Target, uncharacterized protein MJ0789 from Methanocaldococcus jannaschii: MKVKIDYDYENDNLLVYKEGAKSKKTLDLDDILIDFDENGDVVGIEILNASKLFNVDKYDLLKNLIKFEAVGKITKDLITLNIKLYLLRRKKEIIKESVVKGLNTIGLKEGEVVIG

Starting nanobody binder, numbered sequentially along the chain: EVQLVESGGGVVQPGGSLRLSCAASGFSGRVLASYWYRQAAGIERELIASIRAFGHIKYVDSVKGRFTISRDNSENTMYLQMNSLRAEDTGLYYCASRVYLSDDTPYSHTYWGQGTLVTVSS

Modelled complex:
């Protein structure tokens, strides 16, 4: 399945999803929604207030975002996501990172997950 | 081309209810998100409810417990059930949808309705 990136400039909402995938479980971390399929793989991430989370200009997210990568570690009690945005400004690649942590409140399978 | 038409606005007393509809036509593909906004006179347009990718629903705090967003995919229609209406809910209500275009553009398009007026007054 191909990964798609959508940035809603008006609402500052960054959506990354696998085209055609179905969500079975959702982890709600307030400004971040993470969707998992029935195999426990990440099929979508929605990031609200994305420009603030990554401390970037909304215009950069609209025009210059070329790659998204998220790697997560899930334990019994915690999920930790390392999220990278790849921006291309005047042919220079700039990487913005954020680490997001939350409670594993929905019984997600332990392990590593990746989208991007 | 996607077109959105709101209906169901009107005048209602405080504590009353209204159900807004947003009918979509020209739909040919993928709707990424659907929204209700409202705008009172002299104030910026406010997002009040959304159905997001994978069906997630979010509300602004001021309408939680009173408003319910829903979608009937068989009729290409989104609804906003508004209960326990207050004078401060008066405004022009817009639906909007973000649509992914199949021609692989670097961005999705947001389509807007023209708005339906809700007036809550005694």
């Amino acid at each position: 399945m191909k990964v798609k990136i959508d940035y809603d400039y008006e609402n500052d909402n960054l959506l990354v999803y696998k085209e055609g995938a179905k969500s079975k479980k959702t982890l709600d971390l307030d400004d971040i929604l993470i969707d998992f399929d029935e195999n426990g793989d990440v099929v979508g991430i929605e990031i609200l207030n994305a420009s603030k989370l990554f401390n970037v200009d909304k215009y950069d997210l609209l025009k210059n975002l070329i790659k998204f990568e998220a790697v997560g570690k899930i334990t019994k009690d915690l999920i930790t996501l390392n999220i990278k945005l790849y921006l291309l400004r005047r042919k220079k690649e700039i990487i913005k990172e954020s680490v997001v942590k939350g409670l594993n409140t929905i019984g997600l399978k332990e392990g590593e997950v990746v989208i991007g | 081309e996607v077109q959105l038409v709101e209906s169901g606005g009107g005048v209602v007393q405080p504590g009353g209810s209204l159900r807004l509809s947003c009918a979509a036509s020209g739909f040919s593909g993928r709707v990424l998100a659907s929204y209700w906004y409202r705008q009172a006179a002299g104030i910026e347009r406010e997002l009040i409810a959304s159905i997001r990718a994978f069906g997630h629903i979010k509300y602004v705090d001021s309408v939680k417990g009173r408003f319910t967003i829903s979608r009937d995919n068989s009729e290409n229609t989104m609804y906003l059930q508004m209960n326990s209406l207050r004078a401060e809910d008066t405004g022009l209500y817009y639906c909007a949808s973000r649509v992914y275009l199949s021609d692989d553009t670097p961005y999705s398009h947001t389509y807007w309705g023209q708005g339906t007026l809700v007036t809550v007054s005694s």

All structures and effects on binding are computed estimates, and none has been tested by experiment.

## Variant 1

Changing binder Tyr35 to Lys, Ala53 to Met and Arg98 to Lys made the modelled interface deteriorate, so the starting design remained the incumbent. Tyr35 had hydrogen-bonded to target Asp8, while Arg98 had formed salt bridges with target Asp6 and Asp8 and a hydrogen bond to the Tyr7 backbone. The lysines kept only the Asp6 bridge among these bonds, and the binder shifted. New packing of Met53 against target Tyr17 apparently did not compensate.

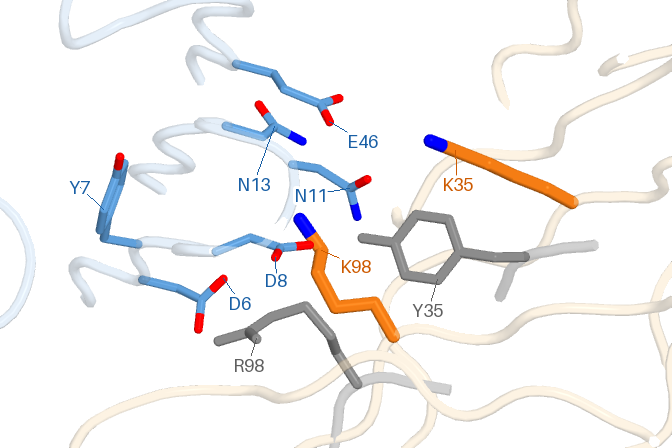
Arg98 to Lys and Tyr35 to Lys near target Asp6, Tyr7 and Asp8, with old side chains gray, new ones orange and target residues blue. These views use one predicted model apiece and draw its polar contacts as dashes; the text counts only contacts that most of the models share.

## Variant 2

With binder Tyr35 to Arg, His56 to Ser and Lys58 to Tyr, the modelled interface deteriorated sharply. No reliable pose emerged. In the incumbent, His56 had rested against target Thr26, Leu33 and Asp35, and Lys58 had paired with target Asp28. Serine may be too small to cover that patch, though its effect could not be separated from the other two.

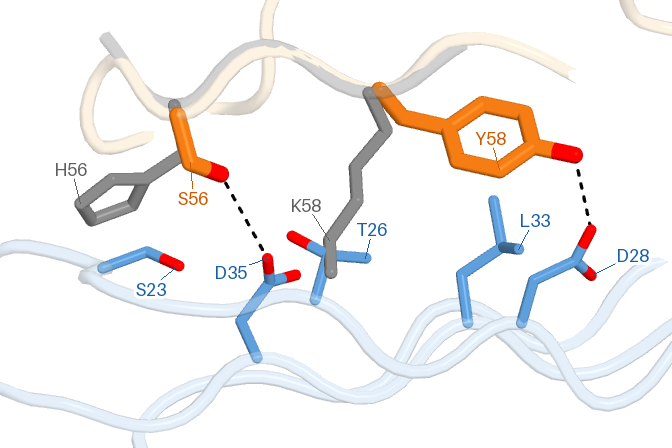
His56 to Ser and Lys58 to Tyr near target Thr26, Asp28, Leu33 and Asp35, with the old binder overlaid on the new pose.

## Variant 3

The modelled interface deteriorated greatly after binder Arg30 to His, Leu32 to Tyr and Arg52 to Tyr. The changes removed the arginines paired with target Glu19 and Glu46 and enlarged the side chain lying against target Asp6 and Tyr17. The binder could not be placed with confidence, leaving the cause unclear.

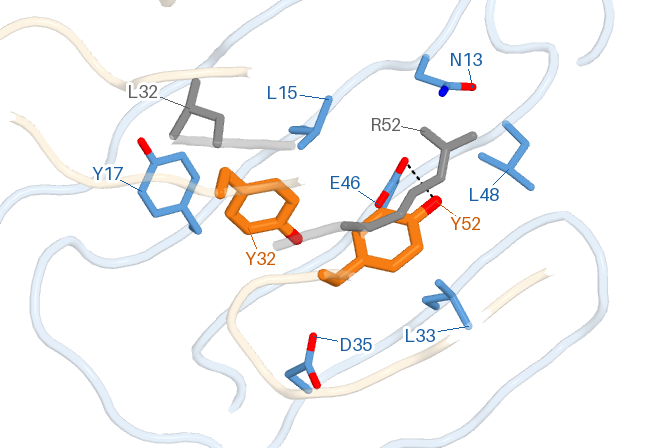
Arg52 to Tyr and Leu32 to Tyr, with target Leu15, Tyr17 and Glu46.

## Variant 4

Binder Arg30 to Glu, Arg52 to Gly and Ile57 to Thr left the modelled interface about level, and the incumbent stayed. The salt bridges to target Glu19 and Glu46 disappeared, suggesting that neither was essential. Possibly in compensation, Glu30 hydrogen-bonded to target Tyr17 and the Gly20 backbone, and binder Asp103 paired with target Lys4. Position 57 made no lasting contact in either form.

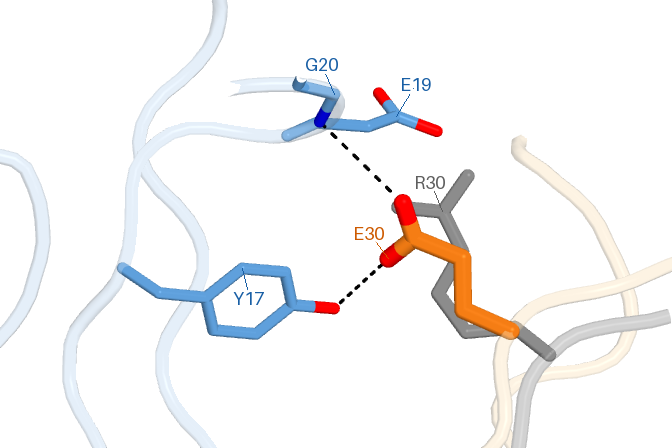
Arg30 to Glu beside target Tyr17, Glu19 and Gly20.

## Variant 5

After binder Leu32 to Ile, Phe54 to Tyr and Arg98 to Tyr, the modelled interface was essentially unchanged, and none of the changes was kept. Ile32 only grazed the target. Tyr54 retained most of the phenylalanine's packing and added hydrogen bonds to the backbone of target Lys18 and Val43. Tyr98 gave up the salt bridges but lay against target Asp6 and Asp8 and still bonded to the Tyr7 backbone, so reach may matter here as much as charge.

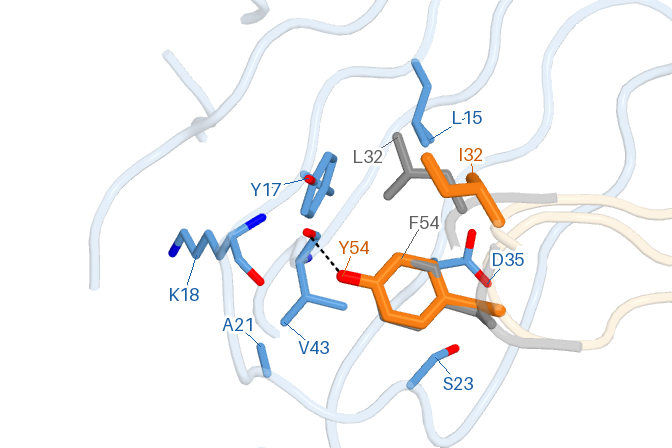
Phe54 to Tyr and Leu32 to Ile among target Leu15, Tyr17, Lys18 and Val43.

## Variant 6

Binder Gly29 to Tyr, Arg30 to Glu and Ala53 to His improved the modelled interface, and this variant became the incumbent. Ala53 had touched only target Leu15, whereas the histidine ring reached Tyr17 as well. Glu30 also packed against and hydrogen-bonded to that tyrosine, despite the like charge of nearby target Glu19. Tyr29 had no steady partner. Fuller coverage of target Leu15 and Tyr17 plausibly explained the gain.

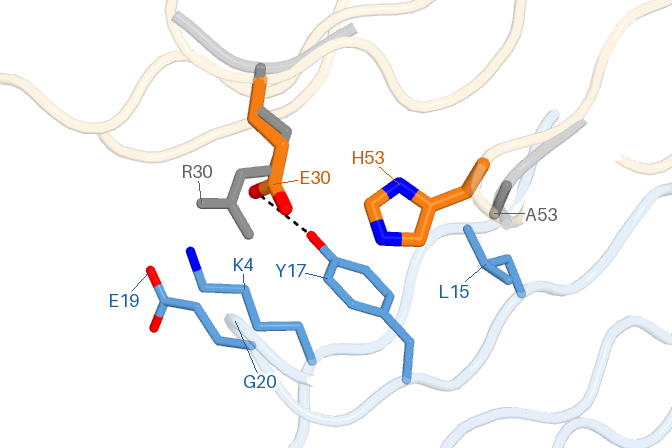
Arg30 to Glu and Ala53 to His around target Leu15, Tyr17 and Glu19.

## Variant 7

The modelled interface improved with Asp103 to Glu, Thr105 to Asp and Tyr107 to Gln in the binder's CDR3 loop, and all three were carried forward. None of the old residues had held a steady contact. Now the Glu103 backbone hydrogen-bonded to target Lys4, which Asp105 brushed, while Gln107 stayed unengaged. Elsewhere, binder Tyr29 bonded to target Glu19 and binder Arg98 regained a bridge to target Asp8, so the benefit may have been partly indirect.

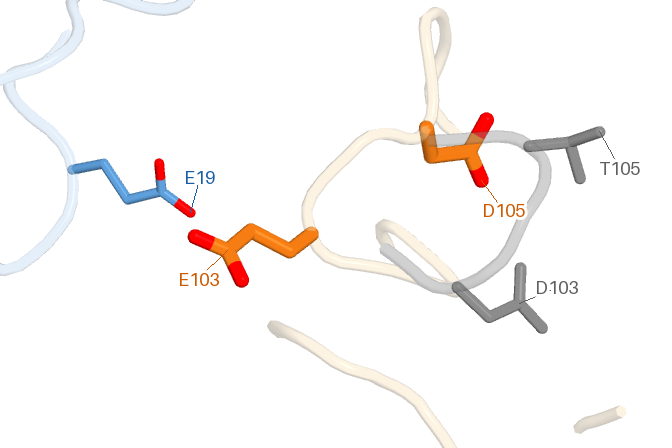
Asp103 to Glu and Thr105 to Asp with target Glu19, the old binder superimposed on the new pose.

## Variant 8

Changing binder Tyr35 to Ser, His53 to Met and Tyr100 to Gln made little difference to the modelled interface, and the incumbent stood. Met53 covered target Leu15 and Tyr17 as histidine had, suggesting that a ring was not required. Gln100 hydrogen-bonded to target Lys4 in place of the tyrosine's packing. Ser35 lost the bond to target Asp8 at no evident net cost.

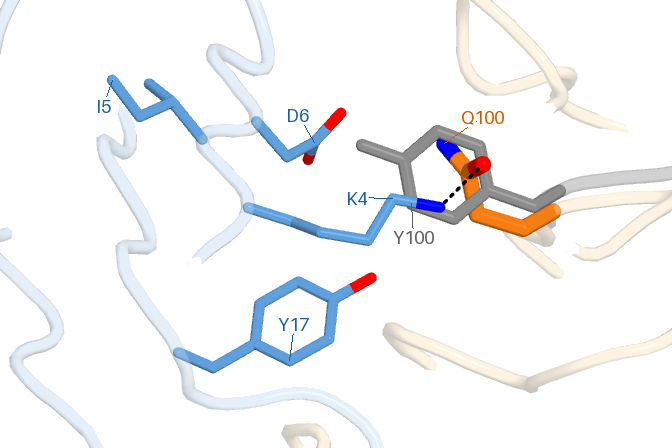
Tyr100 to Gln near target Lys4, Asp6 and Tyr17.

## Variant 9

When binder Glu30 to Trp, His56 to Leu and Tyr100 to Leu were combined, the modelled interface deteriorated. Trp30 lost hold of target Tyr17, and Leu100 only skimmed target Lys4, Asp6 and Tyr17. Leu56 still lay against target Thr26 and Leu33 but could not hydrogen-bond to Asp35. These more hydrophobic side chains seemed a poor trade on a partly polar surface.

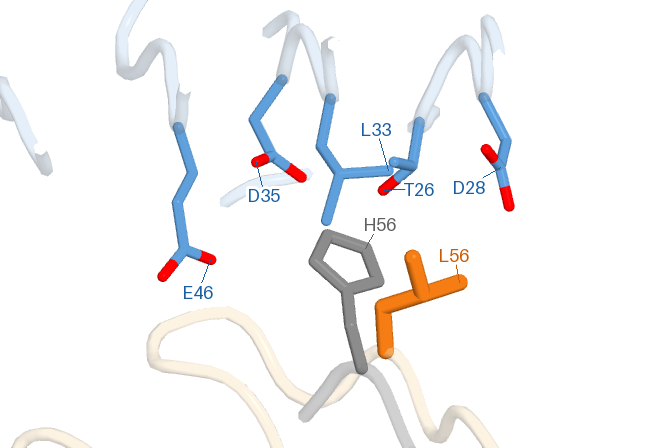
His56 to Leu beside target Thr26, Leu33 and Asp35.

## Variant 10

Binder Tyr29 to Asn, Tyr35 to His and Arg98 to Asn caused a large deterioration of the modelled interface. Asn29 let go of target Glu19, and His35 scarcely reached target Asp8. Asn98 hydrogen-bonded to that aspartate but lost both salt bridges and the bond to the target's Tyr7 backbone. The shorter side chains probably could not span this acidic strand.

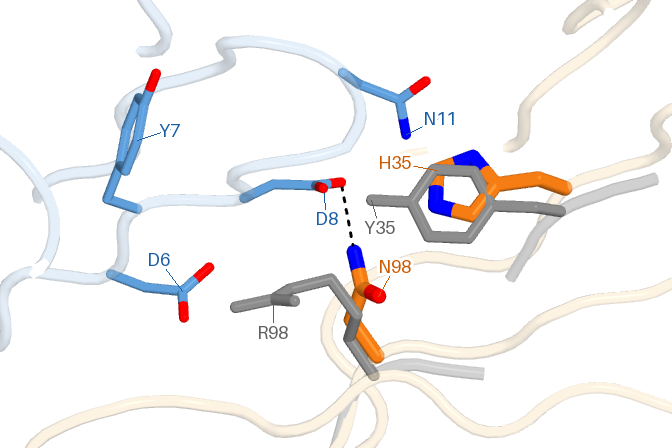
Arg98 to Asn and Tyr35 to His, with target Asp6, Tyr7, Asp8 and Asn11.

## Variant 11

This variant carried binder Glu30 to Trp, Leu32 to Phe and Glu103 to Tyr, and its modelled interface deteriorated. Neither Trp30 nor Phe32 settled against the target, although both predecessors had touched target Tyr17. Tyr103 lost the backbone hydrogen bond to target Lys4. The larger rings thus made less contact, perhaps because they fitted poorly.

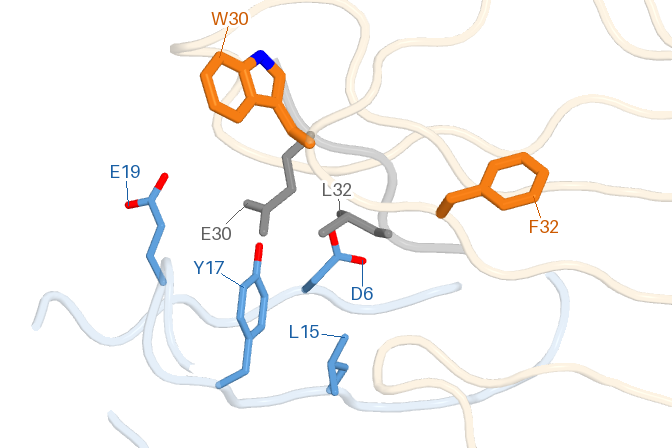
Glu30 to Trp and Leu32 to Phe near target Asp6, Tyr17 and Glu19.

## Variant 12

The modelled interface deteriorated with binder Glu30 to His, Leu32 to Lys and Lys58 to His. Lys32 engaged target Tyr17 but no longer lay against Asp6. His30 and His58 found no steady partners to replace target Tyr17 and Asp28, respectively. Binder Arg45 also lost its bridge to target Glu10, so several losses may have added up.

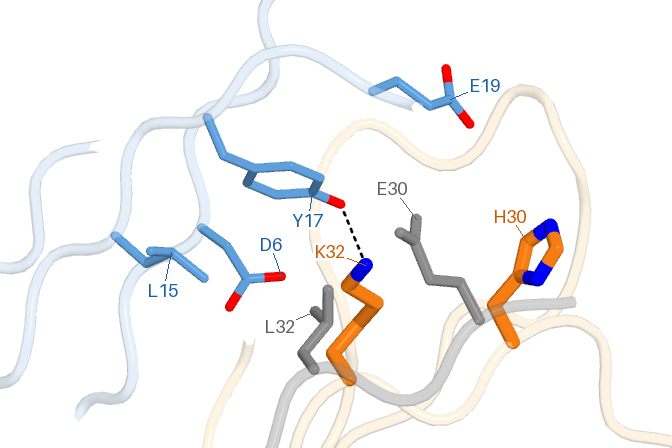
Leu32 to Lys and Glu30 to His around target Asp6, Leu15 and Tyr17.

## Variant 13

With binder Arg52 to Gly, Pro106 to Thr and Ser108 to Gly, the modelled interface improved, giving a new incumbent. Gly52 gave up the salt bridge to target Glu46, and Thr106 only brushed target Ile5. Gly108 used its backbone to hydrogen-bond to target Asp6, the serine's former partner. Binder Lys58 exchanged its bridge to target Asp28 for packing against Leu48. The contacts did not clearly explain the gain, though more flexible loops may have settled better.

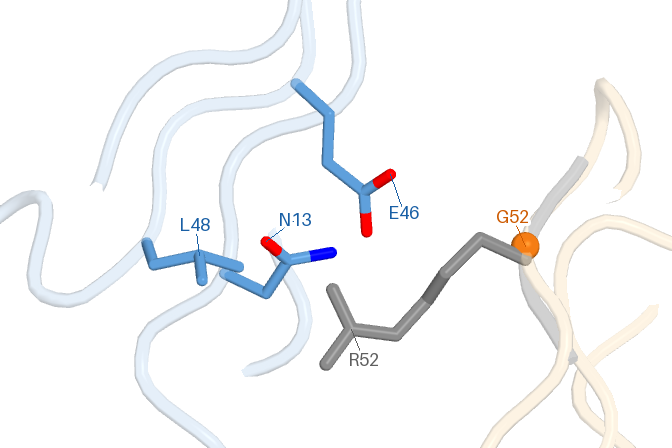
Arg52 to Gly near target Asn13, Glu46 and Leu48.

## Variant 14

The modelled interface held roughly steady through binder Tyr100 to Leu, Gln107 to Glu and Gly108 to Ala, which were not retained. Leu100 kept only faint contact with target Lys4 and Tyr17, Glu107 had no stable partner, and Ala108 lost the backbone bond to target Asp6. The contacts did not show why these losses cost so little.

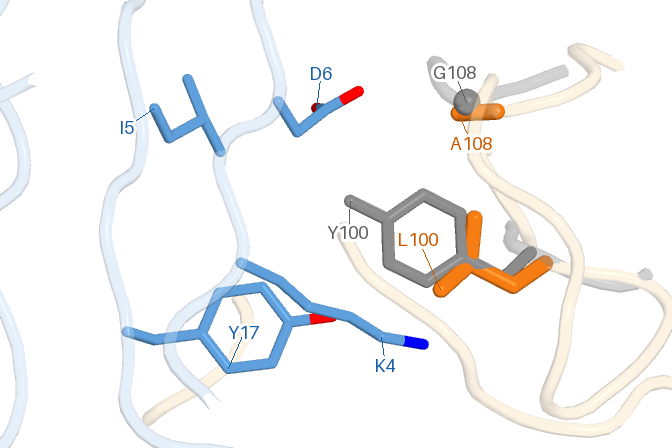
Tyr100 to Leu and Gly108 to Ala beside target Lys4, Ile5, Asp6 and Tyr17.

## Variant 15

Following binder His53 to Gln, Lys58 to Trp and Arg98 to Leu, the modelled interface deteriorated severely. The pose was too uncertain to read new contacts from. A leucine side chain cannot reproduce arginine's bonds to target Asp6 and the Tyr7 backbone, which made it one suspect. Disturbed packing on target Leu15, Tyr17 and Leu48 could also have contributed.

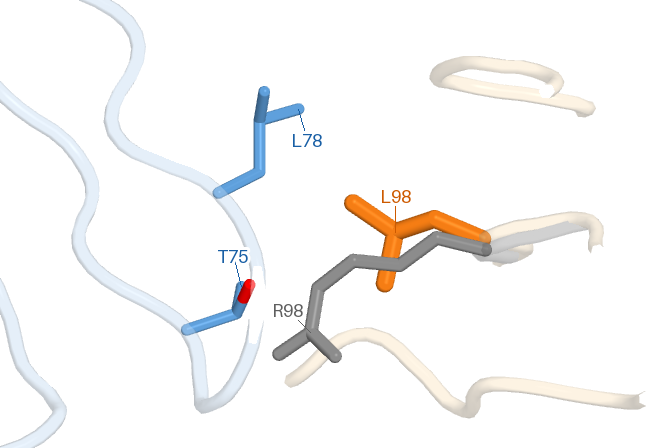
Arg98 to Leu with target Thr75 and Leu78, the old binder overlaid on the new pose.

## Variant 16

Binder Tyr35 to Leu, Phe54 to Ile and Gly108 to Tyr made the modelled interface deteriorate steeply. No dependable pose was found. The Phe54 ring had nestled among target Tyr17, Ser23, Asp35, Val43 and Gly44, a site that branched isoleucine may fill poorly. Tyr108 might also have crowded target Asp6, and Leu35 lacked the hydroxyl that had bonded to target Asp8.

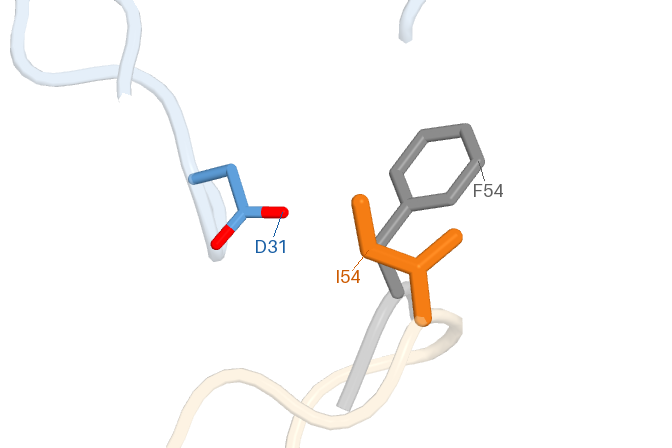
Phe54 to Ile with target Asp31, the old binder superimposed on the new pose.

## Variant 17

On changing binder Tyr35 to Arg, Arg98 to Lys and Tyr100 to Leu, the modelled interface deteriorated. Arg35 formed a salt bridge with target Asp8, and Lys98 with both target Asp6 and Asp8. However, position 98 lost its packing and its bond to the target's Tyr7 backbone, while Leu100 lost target Ile5 and Tyr17. Matching charges alone seemed insufficient along this strand.

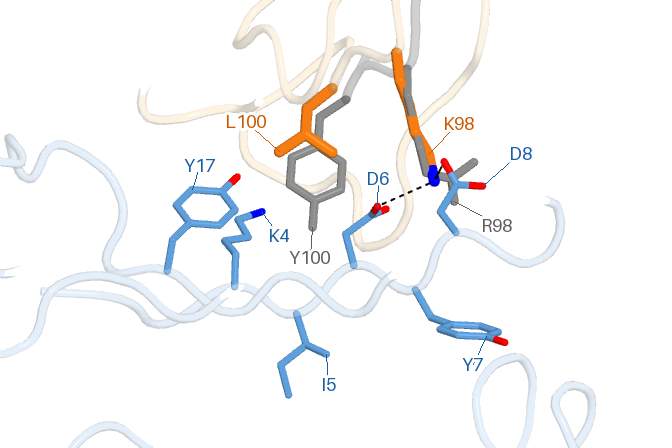
Arg98 to Lys and Tyr100 to Leu, with target Lys4 through Asp8 and Tyr17.

## Variant 18

Binder Leu32 to Val, Lys58 to Met and Glu103 to Gln led the modelled interface to deteriorate. The shorter Val32 still touched target Asp6 but no longer Leu15 or Tyr17, and Met58 hardly reached target Leu48. Gln103 kept the backbone bond to target Lys4 and removed a like charge near Glu19, but any benefit was apparently outweighed by the thinner packing.

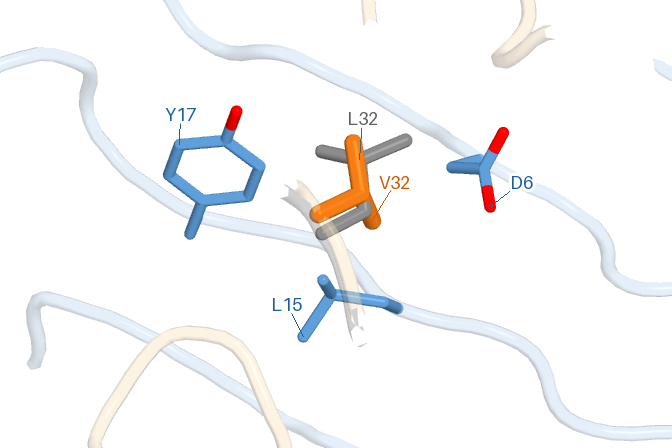
Leu32 to Val beside target Asp6, Leu15 and Tyr17.

## Best design

Variant 13 ranked highest, with a modelled interface greatly improved over the start. It combined the changes of variants 6, 7 and 13, carrying Tyr29, Glu30, Gly52, His53, Glu103, Asp105, Thr106, Gln107 and Gly108.

Final sequence: EVQLVESGGGVVQPGGSLRLSCAASGFSYEVLASYWYRQAAGIERELIASIGHFGHIKYVDSVKGRFTISRDNSENTMYLQMNSLRAEDTGLYYCASRVYLSEDDTQGHTYWGQGTLVTVSS

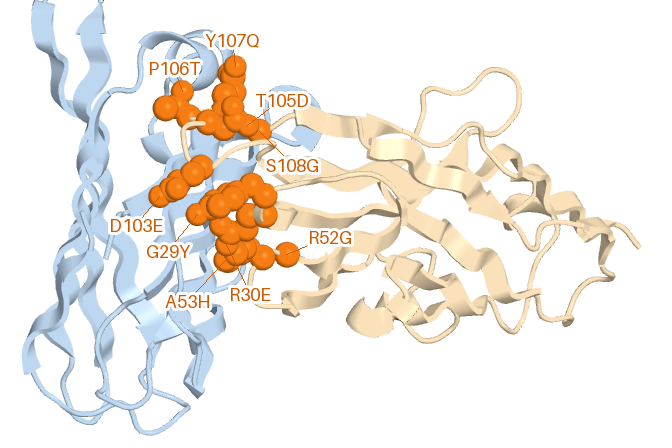
The whole final complex, with the target pale blue, the binder pale orange and side chains that differ from the start as orange spheres.

## What the predictions favored

Changes always came in groups, so each preference is an inference. Around target Leu15 and Tyr17, the predictions favored close packing by binder Leu32, His53 and an aromatic ring at 54, with a hydrogen-bonding Glu30 alongside and Tyr29 against target Glu19. Binder Ile32, Met53 and Tyr54 were tolerated. Nearby, they favored binder His56, which both packed and hydrogen-bonded at target Asp35, and the long Lys58 side chain against target Leu48.

Along the target strand from Lys4 to Asp8, they favored a side chain at binder position 98 that could cover the aspartates and bond to the target's Tyr7 backbone, as arginine and tyrosine did. Binder Tyr35, Tyr100 and the backbone at 103, 105 and 108 added hydrogen bonds, though both tyrosines could be replaced in some combinations. The binder's framework residues Tyr37, Arg45 and Trp112 held target Glu10 and Asn11. The salt bridges from binder Arg30 and Arg52 were dispensable.

The predictions disfavored combinations that gave the binder tryptophan or histidine at 30, an aromatic residue, lysine or valine at 32, isoleucine at 54, a replacement for His56 or Lys58, or lysine, asparagine or leucine at 98. Overall, they favored snug packing and well-placed hydrogen bonds over charge matching or bulk alone.